The target is an IS110 family transposase from Verrucomicrobiaceae.

Target sequence: MNPDVVYLGVDVSKDSLDVCFLSESFTLPYTNAGLRKLLARIAKHAVPVHVICEASGGYDHPLTDALHEAGVTLSAVNGARVRDFARASKLRAKTDRLDAAVMVHYGTAMHPAPTPKPDPATRRLALLITQRDSLVANRAGYKTRLLQISDRFLCEQTKRCIAHLSKEIAKLEEMMRKVTAESSILSQKSARLDQVVGIGWRSALCLCAQMPELGSLNRREAASLAGVAPFNQDSGRWRGLRRICGGRSPVRRTLYLACLSAVRTNAILKTFYQRLRAAGKPAKVALTACARKLIVLLNAALKNPQMSLA

Starting minibinder sequence: SKVDYLNYILFGGNEIHYKIYESLANKYPDLDDKELFKKFYKKLYEIYPDEFKESFKNDDALKVLLEIFFD

Structure prediction before any mutation:
Amino acid sequence: MNPDVVYLGVDVSKDSLDVCFLSESFTLPYTNAGLRKLLARIAKHAVPVHVICEASGGYDHPLTDALHEAGVTLSAVNGARVRDFARASKLRAKTDRLDAAVMVHYGTAMHPAPTPKPDPATRRLALLITQRDSLVANRAGYKTRLLQISDRFLCEQTKRCIAHLSKEIAKLEEMMRKVTAESSILSQKSARLDQVVGIGWRSALCLCAQMPELGSLNRREAASLAGVAPFNQDSGRWRGLRRICGGRSPVRRTLYLACLSAVRTNAILKTFYQRLRAAGKPAKVALTACARKLIVLLNAALKNPQMSLA
Amino acid sequence: SKVDYLNYILFGGNEIHYKIYESLANKYPDLDDKELFKKFYKKLYEIYPDEFKESFKNDDALKVLLEIFFD
């Protein structure tokens, strides 16, 4: 058999890459050295290699960045679609964990479209947002500790730390706005998202950076990426947090936070929320449905710049 | 629990929120749960003023949270 392309499957973990390539399975450390070894194996192959991995919104980024920089075609695919494929094809998936061999089969059968390389401005915005979120968490820790401090010197020292972090956060936010203003892609996309009642500028930038494919998804894909798992499943404290943290946690958080306002202020979401509540749905269930509807609305708004927004 | 919901669904698993709620409960031991939760909401706004103004400043967001936990 002489395929135009050979598929390589990768199952990404925090510390390791499980690879399936040419019917061989092996594990590499998830380090720069392991990534260089993977790229070297790919480069030796005479036929172009197409890498398939699960889109996890975090753990996959060092892999996908290295592949894009090396010019290797990749598809970061939705895990739910791969699991549906495995079940329909009678592949024996005994756990919810996808393995590298299943991803090879999916690539071979479905020929998923290549994942485009993020533009430099979008990548930089994502880094700035990640750093800002880290500093905000640190400042929250100091503010909480301040509640327990009675010593005047320590109280003043803690206040100085809070003030310093607030200054650095403001610098990051100014840089986020500058990077956005200098990119026509980010400027247009964020301005369009900001037109949706309930979405502010921080939420719009988070979506642009953390979900760059927004606006190019079909309805089913958009809903899937919103992370529609039940609350109780997401509140689990298991060591293997891939089901909780492996998806797009920042995107999911942004959508739920936006919905807390939007179900009262956005005419479309308000009507939808009220209908679900009148039908007897618990508030948590109604809110989750609104988050799903919001991401679908945002995707459609980006697809059609002329679409009427409520 | 309400802190678990806020922590994992809305804030991505930040443990600091448990400490905030416990501190308020200790400071106001005689408040009923609903009034304690309103103080907790206000405290979260004070701690995250820039990143959550769109959500926590709005009284409609508080009303939804109260429906989730106290309806």
């Amino acid at each position: 058999m002489n395929p135009d392309v050979v598929y390589l499957g990768v199952d990404v973990s925090k510390d390791s890459l499980d690879v399936c390539f040419l019917s061989e399975s092996f594990t590499l450390p998830y380090t720069n050295a392991g990534l260089r070894k993977l790229l070297a194996r790919i480069a030796k192959h005479a036929v172009p290699v197409h890498v398939i991995c699960e889109a996890s919104g975090g753990y996959d980024h060092p892999l996908t960045d290295a592949l894009h920089e090396a010019g290797v075609t990749l598809s970061a695919v939705n895990g739910a679609r791969v699991r549906d494929f495995a079940r329909a094809s009678k592949l024996r998936a005994k756990t919810d964990r996808l393995d590298a061999a299943v991803m090879v089969h999916y690539g071979t059968a479905m020929h998923p479209a290549p994942t485009p390389k993020p533009d430099p401005a979008t990548r930089r915005l994502a880094l700035l947002i990640t750093q800002r979120d880290s500093l905000v968490a640190n400042r929250a820790g100091y503010k909480t500790r301040l509640l327990q401090i009675s010593d005047r010197f320590l109280c003043e020292q803690t206040k100085r730390c809070i003030a310093h972090l607030s200054k650095e956060i403001a610098k990051l936010e100014e840089m986020m706005r500058k990077v956005t203003a200098e990119s026509s892609i980010l400027s247009q996309k964020s301005a369009r998202l900001d037109q949706v009642v309930g979405i502010g500028w921080r939420s719009a930038l988070c979506l642009c950076a953390q979900m760059p494919e927004l606006g190019s998804l079909n309805r089913r894909e958009a809903a899937s990426l919103a992370g529609v798992a039940p609350f109780n499943q997401d509140s689990g404290r298991w060591r293997g947090l891939r089901r909780i943290c492996g998806g797009r946690s920042p995107v999911r958080r942004t959508l739920y936070l936006a919905c807390l306002s939007a179900v009262r202020t956005n005419a479309i979401l308000k009507t939808f929320y009220q209908r679900l509540r009148a039908a007897g749905k618990p508030a948590k269930v109604a809110l989750t449905a609104c988050a799903r509807k919001l991401i679908v609305l945002l995707n459609a708004a980006l697809k059609n710049p002329q679409m009427s927004l409520a | 629990s309400k802190v678990d919901y806020l922590n994992y669904i809305l804030f991505g698993g930040n443990e600091i929120h448990y400490k905030i709620y416990e501190s308020l409960a200790n400071k106001y031991p005689d408040l009923d749960d609903k009034e304690l939760f309103k103080k907790f909401y206000k405290k979260l706004y004070e701690i995250y003023p820039d990143e959550f103004k769109e959500s926590f400043k709005n009284d409609d967001a508080l009303k939804v949270l109260l429906e989730i936990f106290f309806d």

All structures and binding effects here are model predictions, so experiments might show something different.

## Variant 1: Y8F/Y18W/E51M

Y8F/Y18W/E51M is predicted to weaken binding. In the starting binder, Tyr8 (helix 1) and Tyr18 (helix 2) make no lasting contact with the target, while Glu51 (helix 4) forms a salt bridge with target Arg132. Methionine cannot keep that charge pair, which may contribute, but the variant cannot be placed reliably on the target and no single mutation can be blamed. The starting sequence remains the working design.

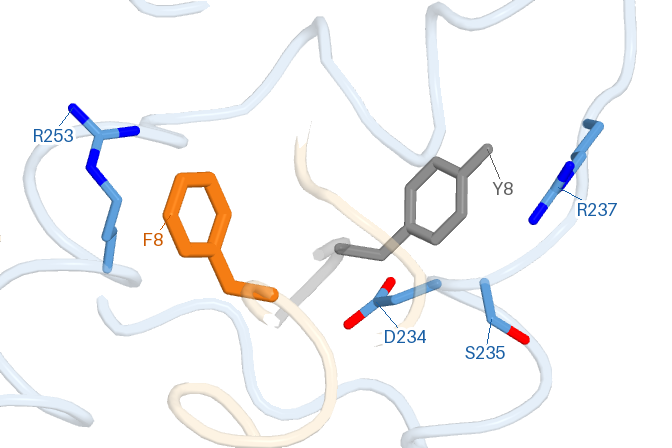
Y8F, overlaid on the starting pose near target Asp234, Ser235, Arg237 and Arg253, with the old side chain gray, the new one orange and target residues blue. These views use one predicted model apiece and draw its polar contacts as dashes; only those that persist from model to model count as bonds in the text.

## Variant 2: G13D

G13D is predicted to be tolerated, with no clear gain. The binder's loop residue Gly13 has no stable partner, and aspartate only grazes target Arg242, without forming a salt bridge. Binder Tyr8 picks up contacts with target Arg252, while binder Ile9 loses target Phe231. The mutation is not kept.

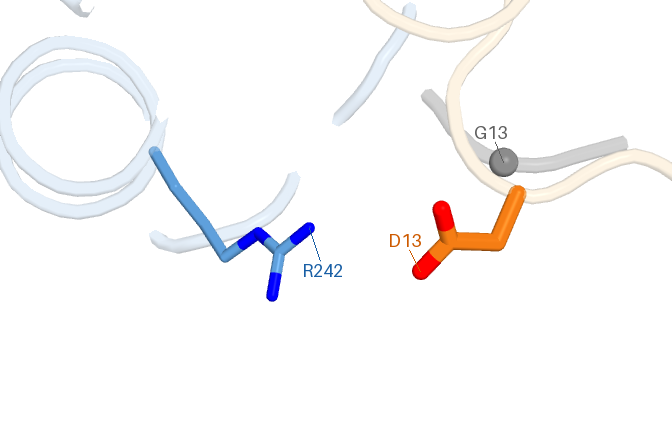
G13D beside target Arg242.

## Variant 3: L36T

With L36T, the binder is predicted to bind much more tightly. Neither leucine nor the smaller, more polar threonine at this helix 3 position touches the target consistently, but the binder's pose shifts. Its Tyr8 now lies against target Arg252 and Tyr256, and its Ile9 reaches target Leu260. Binder Ile9, Leu10 and Ile16 give up target Phe231, Leu257 and Gly141, respectively. The benefit is probably indirect, perhaps through how the binder's helices settle together. This becomes the working design.

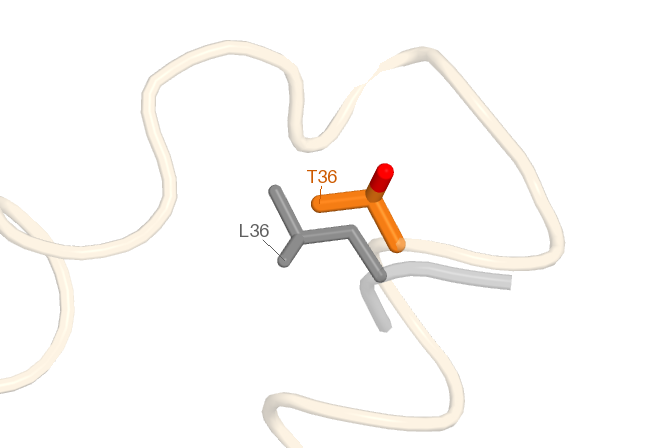
L36T, with no target residue near enough to be shown.

## Variant 4: Y8F

Y8F alone leaves predicted binding about the same. Binder Tyr8 rests against target Pro230, Phe231, Arg252 and Tyr256, and phenylalanine retains Arg252 and Tyr256. The hydroxyl therefore seems dispensable while the aromatic ring stays in place. The working design keeps tyrosine.

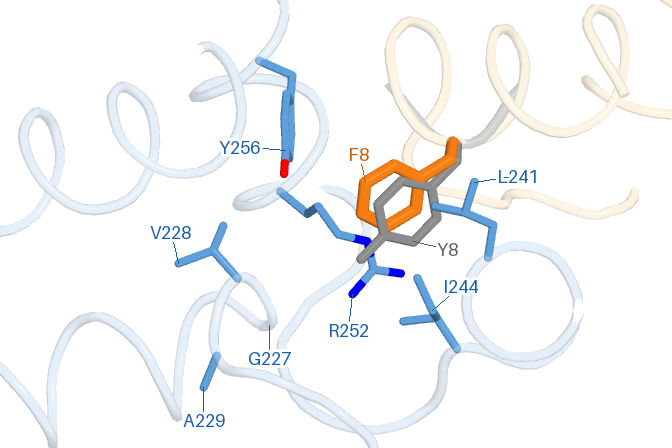
Y8F among target residues including Gly227, Arg252 and Tyr256.

## Variant 5: D60N/L65V/E67R

The modelled interface deteriorates with D60N/L65V/E67R, all in helix 5. Binder Asp60 forms a salt bridge with target Arg264, which neutral asparagine merely touches. Valine preserves the contact of binder Leu65 with target Leu260. Binder Glu67 hydrogen-bonds to target Tyr273 and pairs with target Arg277, whereas arginine loses both and brings positive charge close to Arg264. Poorer charge matching is a likely cause, although the mutations are not tested separately. None is kept.

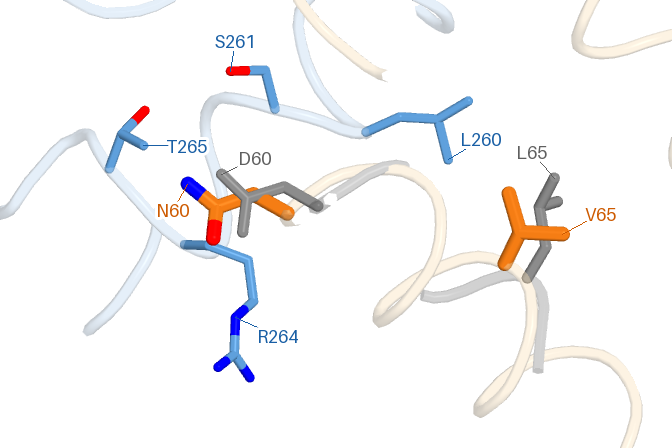
D60N and L65V near target Leu260, Ser261, Arg264 and Thr265.

## Variant 6: Y5F

Y5F, in helix 1, is predicted to be neutral. Binder Tyr5 leans on target Lys284, and phenylalanine holds that contact while adding target Pro230, suggesting that either ring serves. Elsewhere, binder Glu51 gains contact with target Arg253, and binder Asp50 loses a salt bridge to target Arg139. The working design is unchanged.

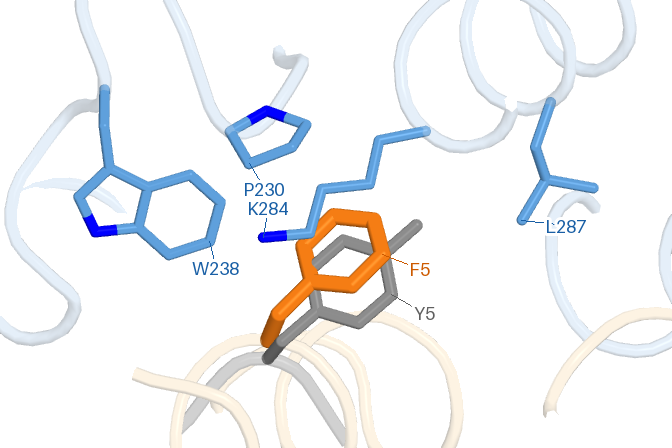
Y5F with target Pro230, Trp238, Lys284 and Leu287.

## Variant 7: I9D/F52M/S55V

I9D/F52M/S55V is predicted to be severely damaging. In the working design, Ile9 covers target Tyr256 and Leu260. Binder Phe52 and Ser55, in helix 4, meet target Leu257, and Ser55 also makes a backbone hydrogen bond with target Ser261. The variant has no dependable pose, so its contacts are unknown. Putting a charged aspartate against a hydrophobic patch is plausibly costly, but the other mutations may contribute. All are discarded.

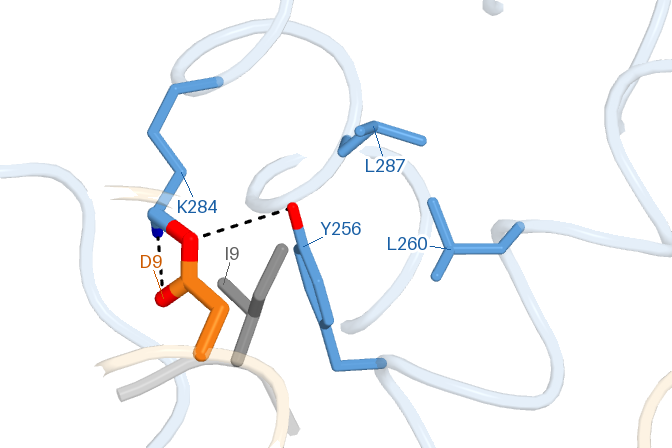
I9D with target Tyr256, Leu260, Lys284 and Leu287.

## Variant 8: E15V

E15V makes little difference to predicted binding. Binder Glu15, in helix 2, only brushes target Arg243, and valine finds no regular partner, so there seems little to lose here. Binder Lys27 also loses contact with target Leu147. Glutamate stays.

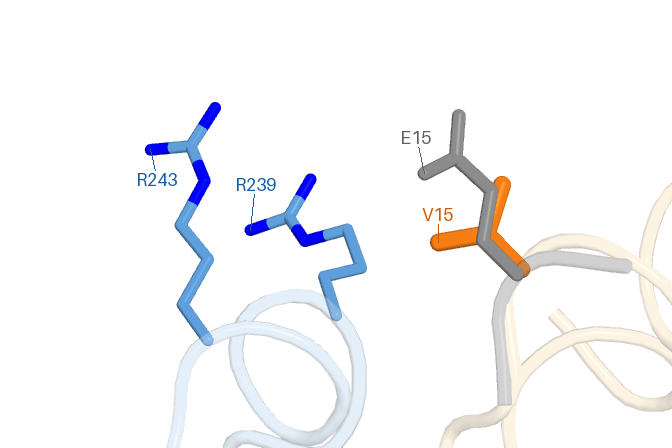
E15V near target Arg239 and Arg243.

## Variant 9: E15K

E15K is predicted to be tolerated, without benefit. Like valine, lysine gives up the marginal contact with target Arg243, and binder Lys27 again leaves target Leu147. Since even charge reversal has little effect, binder position 15 appears peripheral. The mutation is not carried forward.

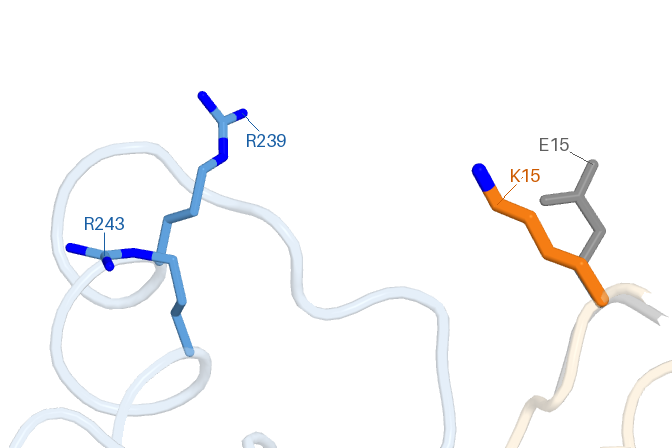
E15K near target Arg239 and Arg243.

## Variant 10: G12W/G13E/A61L

The G12W/G13E/A61L variant is predicted to bind far more weakly. Binder Gly12 makes backbone hydrogen bonds with target Ser249 and Arg252, which tryptophan exchanges for packing against target Arg243, Cys245 and Arg252. Binder Gly13 skims target Arg242 and Ser249, while glutamate sits against Cys245 and Ser249. In helix 5, both alanine and leucine at position 61 contact target Leu260.

New contacts appear elsewhere, including a hydrogen bond from binder Asn14 to target Asp133, but binder Tyr8, Ile9 and Phe56 lose target Arg252, Leu260 and Leu257, respectively. Bulkier residues may distort the loop or crowd the interface, though their separate effects are unknown. The variant is dropped.

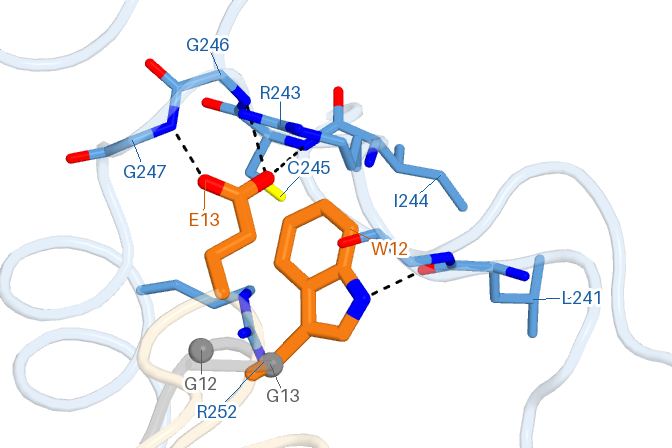
G12W and G13E beside target residues including Arg242, Arg243, Cys245 and Arg252.

## Variant 11: K27Q

Predicted binding is essentially unchanged by K27Q. Binder Lys27, in helix 2, lies against target Leu147 and Gln148, whereas glutamine makes only glancing contact with these and target Thr144. The positive charge seems unnecessary, but this polar replacement offers no gain and is not adopted.

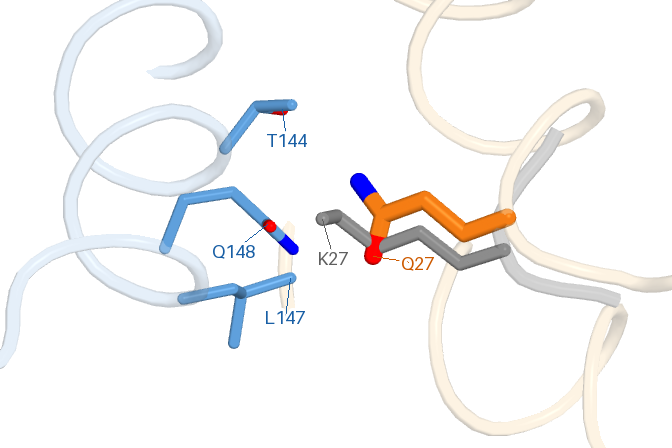
K27Q facing target Thr144, Leu147 and Gln148.

## Variant 12: K27L

K27L is predicted to strengthen binding. Leucine keeps lysine's contacts with target Leu147 and Gln148, and binder Ile47 gains contact with target Thr144. A nonpolar side chain probably suits target Leu147 better than either lysine or glutamine. K27L joins L36T in the working design.

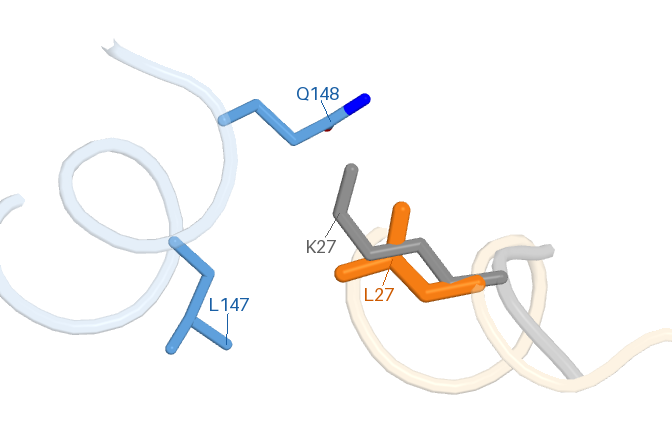
K27L facing target Leu147 and Gln148.

## Variant 13: L24N

L24N is predicted to be damaging. Binder Leu24, in helix 2, lightly touches target Thr144 and Leu147. Asparagine packs against Thr144 and hydrogen-bonds to it, but binder Leu27 loses target Gln148, and binder Ile47 loses both its packing and its backbone hydrogen bond with target Lys143. The new bond apparently fails to repay the disruption nearby, so leucine stays.

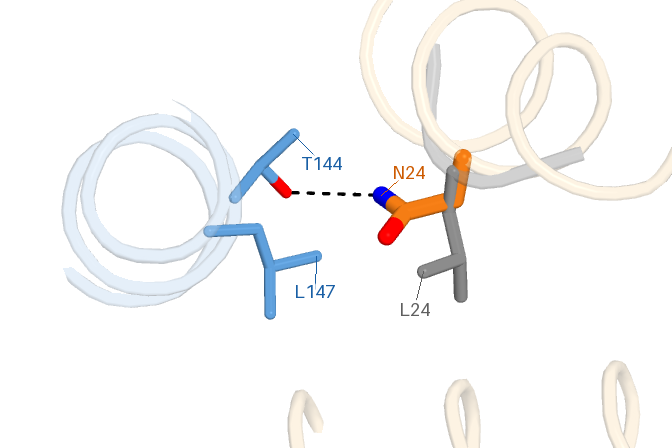
L24N next to target Thr144 and Leu147.

## Variant 14: I9L

The modelled interface is about as good with I9L. Leucine keeps isoleucine's contact with target Tyr256 and trades target Leu260 for Leu287. Binder Tyr5 gains target Trp238, while binder Ile47 loses target Thr144. This patch seems to accept either hydrophobic shape, and the working design retains isoleucine.

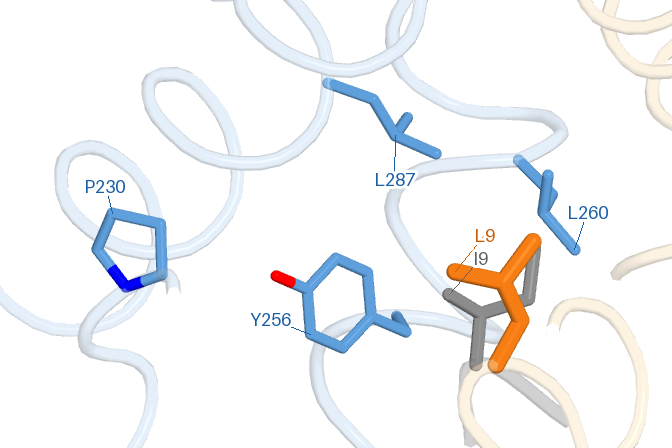
I9L among target Pro230, Tyr256, Leu260 and Leu287.

## Variant 15: E22K/N26D/A61G

The modelled interface improves with E22K/N26D/A61G. Binder positions 22 and 26, in helix 2, have no persistent target contact before or after, and glycine at 61 retains only a trace of alanine's contact with target Leu260. Binder Glu54, Ser55 and Asp60 also lose packing against target Gly200, Leu257 and Ser261, respectively. These contacts do not explain the gain, and no single mutation can be credited. All are carried forward.

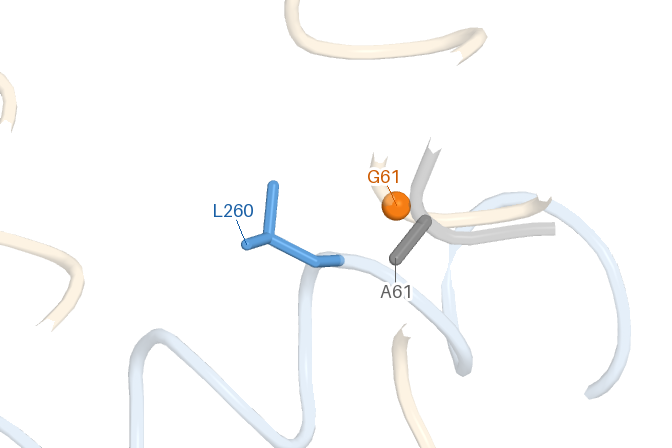
A61G beside target Leu260.

## The resulting design

The best design overall carries E22K/N26D/K27L/L36T/A61G. It is predicted to bind much more tightly than the starting binder, and its interface is modelled with confidence.

Final sequence: SKVDYLNYILFGGNEIHYKIYKSLADLYPDLDDKETFKKFYKKLYEIYPDEFKESFKNDDGLKVLLEIFFD

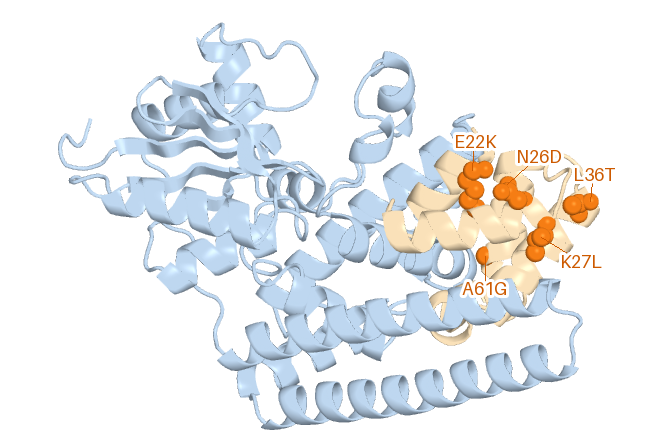
The final complex, with the target pale blue, the binder pale orange and side chains that differ from the start as orange spheres.

## What the target wants

The predictions favor hydrophobic cover for target Tyr256, Leu257 and Leu260, supplied by binder Tyr8, Ile9, Phe52, Val64 and Leu65. Binder Tyr5 and Ile68 extend this surface to target Lys284. Either tyrosine or phenylalanine serves at binder positions 5 and 8, and either isoleucine or leucine at 9. Along the target helix from Val136 to Gln148, binder Ile20, Ile47 and Tyr48 provide further packing, with leucine the preferred residue among those tried at binder positions 24 and 27.

Around these patches, the modelled interface pairs acidic side chains with arginines: binder Asp50, Glu51, Asp60 and Glu67 meet target Arg202, Arg132, Arg264 and Arg277, respectively. Binder His17 hydrogen-bonds to target Asp133, and the backbone of binder Gly12 to target Arg252. Threonine is strongly favored over leucine at binder position 36, despite making no steady contact itself.

The predictions argue against asparagine at binder position 24. Less certainly, because the evidence comes from combined mutations, they also disfavor charge at position 9, bulk at 12 or 61, and removing or reversing the negative charges at 51, 60 and 67.